The target is Rab-like protein 2A.

Target sequence: MAGDRNRHCELEQEKYDTHENVKIICLGDSAVGKSKLMERFLMDGFQPQQLSTYALTLYKHTATVDGKTILVDFWDTAGQERFQSMHASYYHKAHACIMVFDVQRKITYKNLGTWYAELREFRPEIPCILVANKIDADIQMTQKNFSFAKKFSLPLYFVSAADGTNVVKLFNDAIRLAVAYKESSQDFMDEVLQELENFKLEQKEEDTSGQEQSDTTKSPSPS

Starting minibinder: RTLEEAEERIEALAARAADDPEILEQILRLLRRLMRRYRGNPERYRLVRRIYRIFERARRRRQ

Here is the predicted structure of the unmutated complex.
């Protein structure tokens, strides 16, 4: 009775069975340790996938958030990094950003303004976490105030990829922020859609009223 | 519901609204009110503005 419809529904279910997915992008100058942070967090699950000619690396991870399985795509510019701004596709549909600087290299901190401006040009509202990496080389940097974080109200994490300090906390918190952002965006869009659906757009003038008897002949729902 | 599924339903609503100019104008008024309400929230403002442009394009195609 519904063989072809079942195949179509199964294809739609396969798309939905890909599960909720969040995209988290990494920003920051080359050699600030973005890839090493990722490697440290993923450990045995570290399986970088090079994406095309853009020198992008995709890392896939599976997390549990509030009892739900979340598929996490981390995007990074590992390998040969460029001075040019990122392609728009890097930012597309990102749900959170991890922006990294090296506590030993002031220029990587000074460049955050450029990275942040580009981020907000493409993704004005996603959560962004500021990360001060390589604190193992100078732990006193954890005592400093980094005004960039205060100016933009960014959470600031002091981490070390080398010894693992705060790495798991950083990534788990980034995943939670990404999930919360995505759910809030979906909820808002659903609210707008519901308001739009309150309009009676499919009302036909007299055609529907003139054909009421045909509706009764369709009452035997196949159910 | 995914964001893509919601957008697809909004596109379908806009296509249907093109056949009813009075309802289309009511929808455009609602969306303008939502853009004013969310002026302080850039992401929501831009989402509503994107929806507004979908319905505005549907109105232009009727002309």
């Amino acid at each position: 009775m519904a063989g072809d419809r079942n195949r179509h529904c199964e294809l739609e279910q396969e798309k939905y069975d890909t599960h909720e997915n969040v995209k988290i992008i990494c920003l920051g100058d080359s050699a600030v340790g973005k890839s090493k942070l990722m490697e440290r967090f993923l450990m045995d699950g570290f399986q970088p996938q090079q994406l095309s000619t853009y020198a992008l690396t995709l890392y896939k991870h599976t997390a549990t958030v509030d009892g739900k399985t979340i598929l996490v795509d981390f995007w990074d510019t590992a390998g040969q990094e460029r001075f040019q701004s990122m392609h728009a596709s890097y930012y597309h549909k990102a749900h959170a950003c991890i922006m990294v600087f090296d506590v030993q290299r002031k220029i990587t901190y000074k460049n955050l303004g450029t990275w942040y401006a580009e981020l907000r040009e493409f993704r004005p509202e996603i959560p962004c976490i500021l990360v001060a990496n390589k604190i193992d080389a100078d732990i006193q940097m954890t005592q400093k105030n980094f005004s960039f974080a205060k100016k933009f109200s960014l959470p600031l994490y002091f981490v070390s990829a080398a010894d693992g300090t705060n790495v798991v906390k950083l990534f788990n918190d980034a995943i939670r922020l990404a999930v919360a952002y995505k759910e809030s965006s979906q909820d808002f869009m659903d609210e707008v859609l519901q308001e739009l659906e309150n309009f009676k757009l499919e009302q036909k003038e007299e055609d529907t009223s003139g054909q009421e008897q045909s509706d009764t002949t369709k009452s035997p729902s196949p159910s | 519901r995914t964001l893509e599924e919601a957008e697809e339903r909004i596109e379908a609503l806009a296509a249907r609204a093109a056949d009813d100019p009075e309802i289309l104008e009511q929808i455009l008024r609602l969306l303008r009110r939502l853009m004013r309400r969310y002026r302080g929230n850039p992401e929501r403002y831009r989402l509503v503005r994107r929806i507004y442009r979908i319905f505005e394009r549907a109105r232009r195609r009727r002309q």

Nothing here is measured: all structures and effects on binding are computed predictions.

## Candidate 1: R44Y

R44 sits in binder helix 3, and its contacts are unknown because the starting design cannot be placed reliably on the target. The R44Y variant's affinity is estimated to be close to that of the start, which remains the current lead. Its placement is also uncertain, so no contacts explain the result.

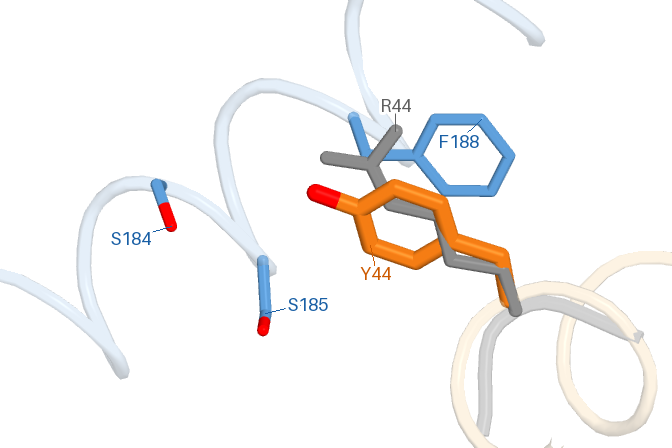
R44Y near target S184, S185 and F188, with the old binder overlaid on the new pose (old side chain gray, new orange, target residues blue). Here and below, any dashes link polar atoms that lie close in one sampled model; the text goes by what most predictions agree on, which may be fewer bonds.

## Candidate 2: E43M

E43, next door in binder helix 3, likewise has no assignable contacts. The E43M variant is predicted to engage the target more strongly and becomes the current lead. The binder now has a defined position, with M43 against target Y181, S184 and S185. A flexible, nonpolar side chain probably suits this uncharged helical patch better than a carboxylate.

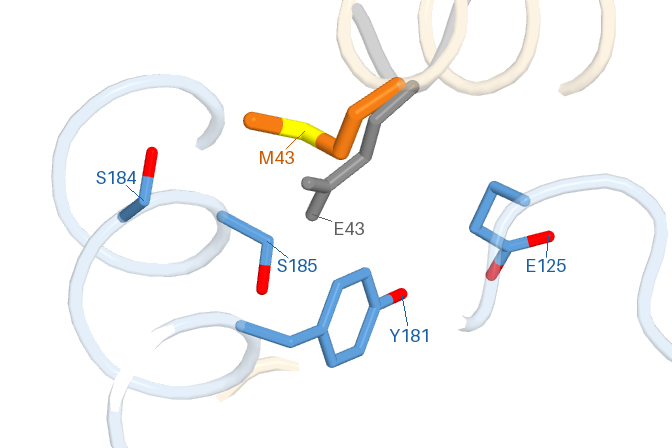
E43M near target E125, Y181, S184 and S185, with the old binder overlaid on the new pose.

## Candidate 3: R46Y+R50P

In binder helix 3, R46 lies against target P124 and E125, hydrogen-bonding to the P124 backbone close to target R120. Binder R50 forms a salt bridge with target E125, near target R123. Once R46Y+R50P is adopted, the binder is expected to bind far more tightly, and both substitutions carry forward.

Y46 still rests on target P124 and E125, while P50 makes no lasting contact. Binder L47 loses target E125, and binder I51 loses target V192. Relief of repulsion between arginines may outweigh the lost bonds, but neither substitution can be credited alone.

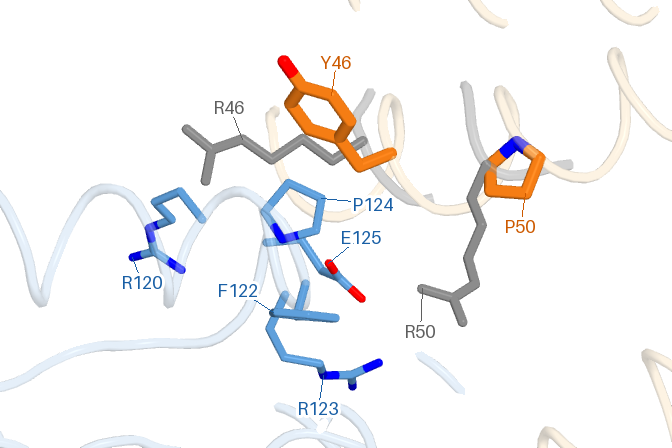
R46Y+R50P beside target R120, F122, R123, P124 and E125.

## Candidate 4: R9K+L31W

R9, in binder helix 1, touches target L193 and forms a salt bridge with target E197. L31, in binder helix 2, grazes target L196. The predicted outcome of R9K+L31W is a large loss of binding, so the pair is dropped. The binder no longer docks convincingly. The shorter lysine may weaken the salt bridge, or tryptophan may crowd the helices.

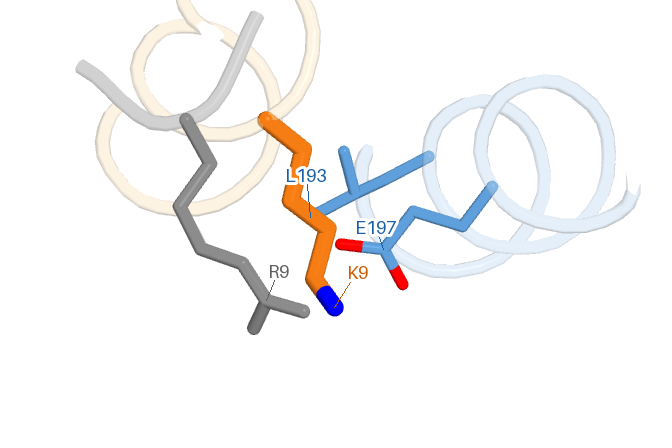
R9K near target L193 and E197, with the variant overlaid on the earlier pose.

## Candidate 5: L47I

L47, in binder helix 3, nestles against target S185, F188 and M189. Computed annotation for L47I: affinity-neutral, so leucine stays. I47 keeps the same partners, probably because it offers similar nonpolar bulk. Binder I10 gains target M189 and binder P42 settles against target E125, while binder L3 loses target S185.

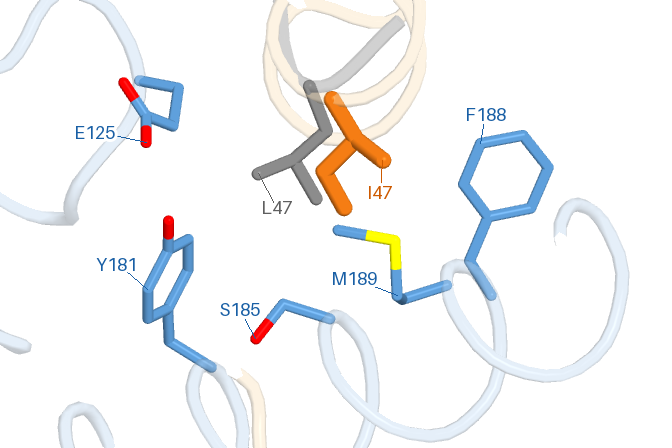
L47I among target Y181, S185, F188 and M189.

## Candidate 6: R16H+R44Y

R16, in binder helix 1, has no consistent partner, while binder R44 lies against target F188. The R16H+R44Y variant's affinity is estimated to be lower than that of the current lead, and it is set aside. H16 touches and hydrogen-bonds to target K200, and Y44 retains target F188. These contacts do not explain the loss or identify the substitution responsible.

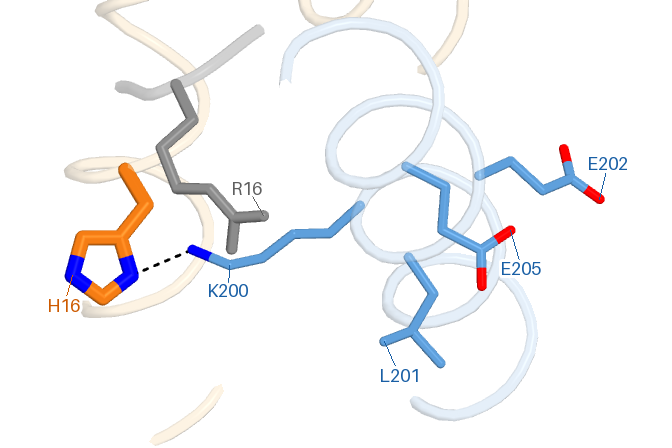
R16H near target K200, L201, E202 and E205.

## Candidate 7: R1M+A6G

R1, at the binder's N-terminus, brushes target Q186 and D190. A6, in binder helix 1, rests on target M189. The R1M+A6G variant is modelled to engage the target about as strongly as the current lead and is not kept.

M1 reaches target L193 and makes a backbone hydrogen bond to target D190, while G6 only skims target M189 and L193. Binder I10, P42 and M43 gain packing with target L193, E125 and F188, respectively. These additions may offset the loss of alanine's methyl group.

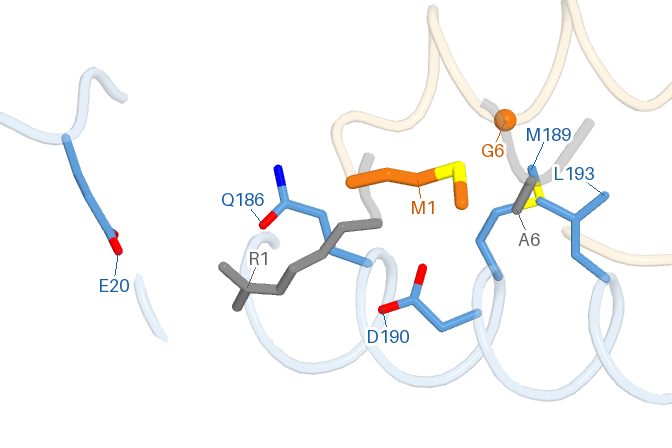
R1M+A6G near target Q186, M189, D190 and L193.

## Candidate 8: L47P

Proline replaces binder L47, which contacts target S185, F188 and M189. With L47P in place, the binder is expected to bind far more loosely, so leucine remains. P47 makes only glancing contact with target M189. Binder L3 and M43 both lose target S185, and L3 also loses target Q186. Proline likely removes central packing and distorts helix 3.

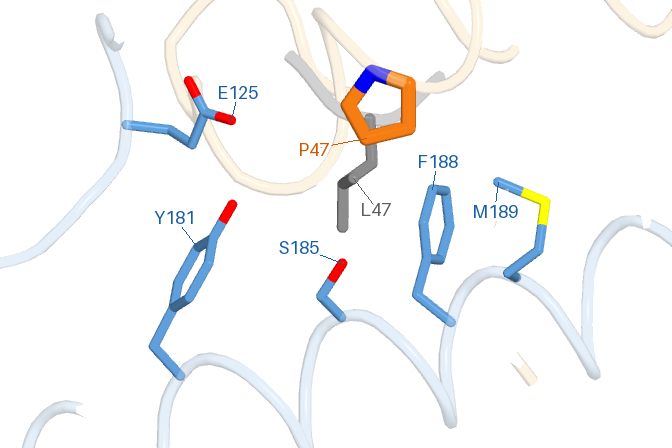
L47P among target Y181, S185, F188 and M189.

## Candidate 9: P42R

P42, early in binder helix 3, just reaches target E125. The predicted outcome of P42R is a gain in binding, making this the current lead. R42 lies along target R120, P124 and E125 and hydrogen-bonds to the P124 backbone. Its reach and hydrogen bonding apparently outweigh the nearby positive charge of target R120.

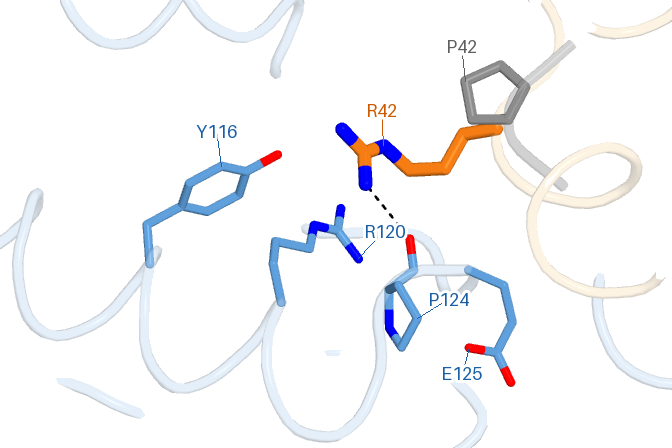
P42R beside target Y116, R120, P124 and E125.

## Candidate 10: I51F

I51, in binder helix 3, sits against target M189. Computed annotation for I51F: affinity-reducing, so isoleucine stays. F51 keeps target M189 and adds V192, and binder I10 and L34 gain target L193 and V192, respectively. However, binder F55 loses target L196, suggesting that the ring fits only by displacing more useful packing.

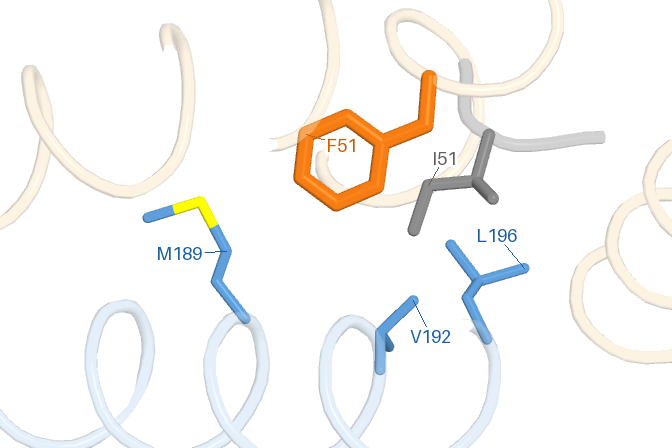
I51F facing target M189, V192 and L196.

## Candidate 11: A6G+M43L

Binder A6 touches target M189, and binder M43 spans target Y181, S184 and S185. The A6G+M43L variant's affinity is estimated to be far lower than that of the current lead, and neither substitution is kept.

L43 misses target S185, and G6 only brushes target M189 and L193. Binder L47 loses target M189, although binder I10 and I23 gain target L193 and Q203, respectively. Branched leucine may fit less well than methionine. Glycine could also contribute, since R1M may have masked its cost earlier.

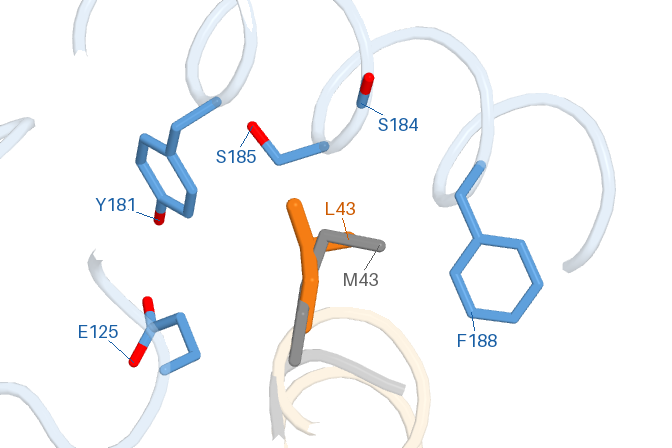
M43L near target Y181, S184, S185 and F188.

## Candidate 12: R42W

Binder R42 contacts target R120, P124 and E125, with a hydrogen bond to the P124 backbone. The R42W variant is predicted to engage the target less strongly than the current lead, which stands. W42 only grazes target P124 and E125, and the hydrogen bond disappears. Like proline, the rigid ring seems unable to follow this loop as arginine does.

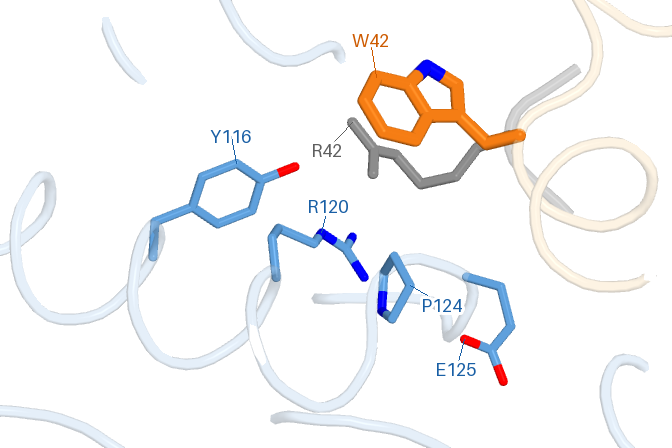
R42W beside target Y116, R120, P124 and E125.

## Candidate 13: R44D

Aspartate replaces binder R44, which leans on target F188. With R44D in place, the binder is expected to bind far more loosely, so arginine stays. The variant has no dependable placement. Unlike arginine or tyrosine, aspartate offers little surface to an aromatic ring, and its charge may be unwelcome beside this acidic target helix.

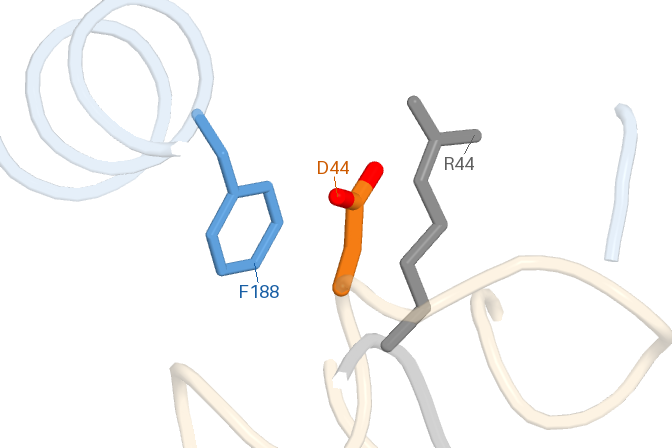
R44D next to target F188.

## Candidate 14: Q26R+L47I

Q26, in binder helix 2, rests on target F199, and binder L47 meets target S185, F188 and M189. The predicted outcome of Q26R+L47I is a loss of binding, leaving the current lead unchanged.

Both positions keep their partners, while binder I10 gains target L193 and binder L3 loses target S185. L47I alone is neutral in an earlier background, which points toward Q26R or the combination, but the contacts give no clear cause.

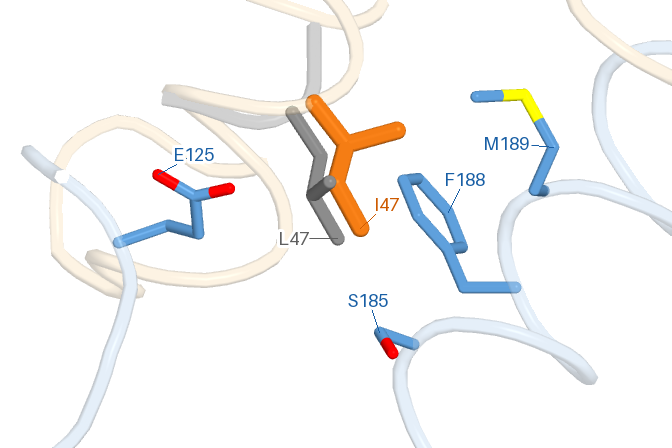
L47I near target E125, S185, F188 and M189.

## Candidate 15: I51V

Valine shortens binder I51, which contacts target M189. Computed annotation for I51V: affinity-neutral, and isoleucine is retained. V51 lightly touches target M189 and L196, and binder A6 loses target M189. This position appears to tolerate a smaller side chain better than a larger one.

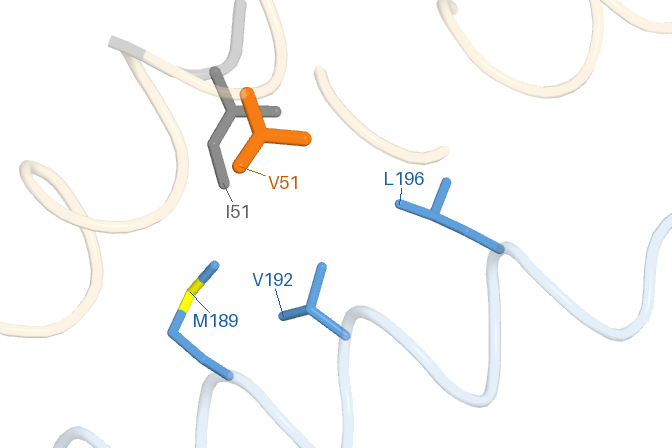
I51V facing target M189, V192 and L196.

## Final design

The best design carries P42R+E43M+R46Y+R50P. It is predicted to bind far better than the start, with a confidently modelled interface.

Final sequence: RTLEEAEERIEALAARAADDPEILEQILRLLRRLMRRYRGNRMRYYLVRPIYRIFERARRRRQ

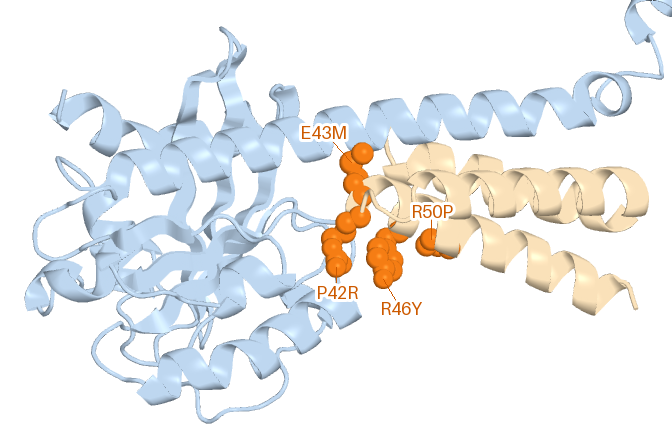
The final complex, with the target pale blue, the binder pale orange and side chains that differ from the start as orange spheres.

## What the target wants

The predictions favor mostly nonpolar packing along the target helix from Y181 to F199. At its near end, they prefer methionine at binder position 43. Around target F188 and M189, they favor leucine or isoleucine at binder 47, isoleucine or valine at 51, and retaining arginine at 44. Farther along, binder I10, L13, I27 and F55 cover target L196, binder I23, Q26, I27 and L30 surround target F199, and binder R9 pairs with target E197, though none of these is tested alone.

At the target's P124–E125 loop, the predictions favor a long hydrogen-bond donor, arginine, at binder 42, with the uncharged Y46 and P50 pair replacing arginines that sit near positive target residues.

They disfavor proline at binder 47, aspartate at 44, tryptophan at 42 and phenylalanine at 51. R9K+L31W, R16H+R44Y, A6G+M43L and Q26R+L47I are disfavored as pairs.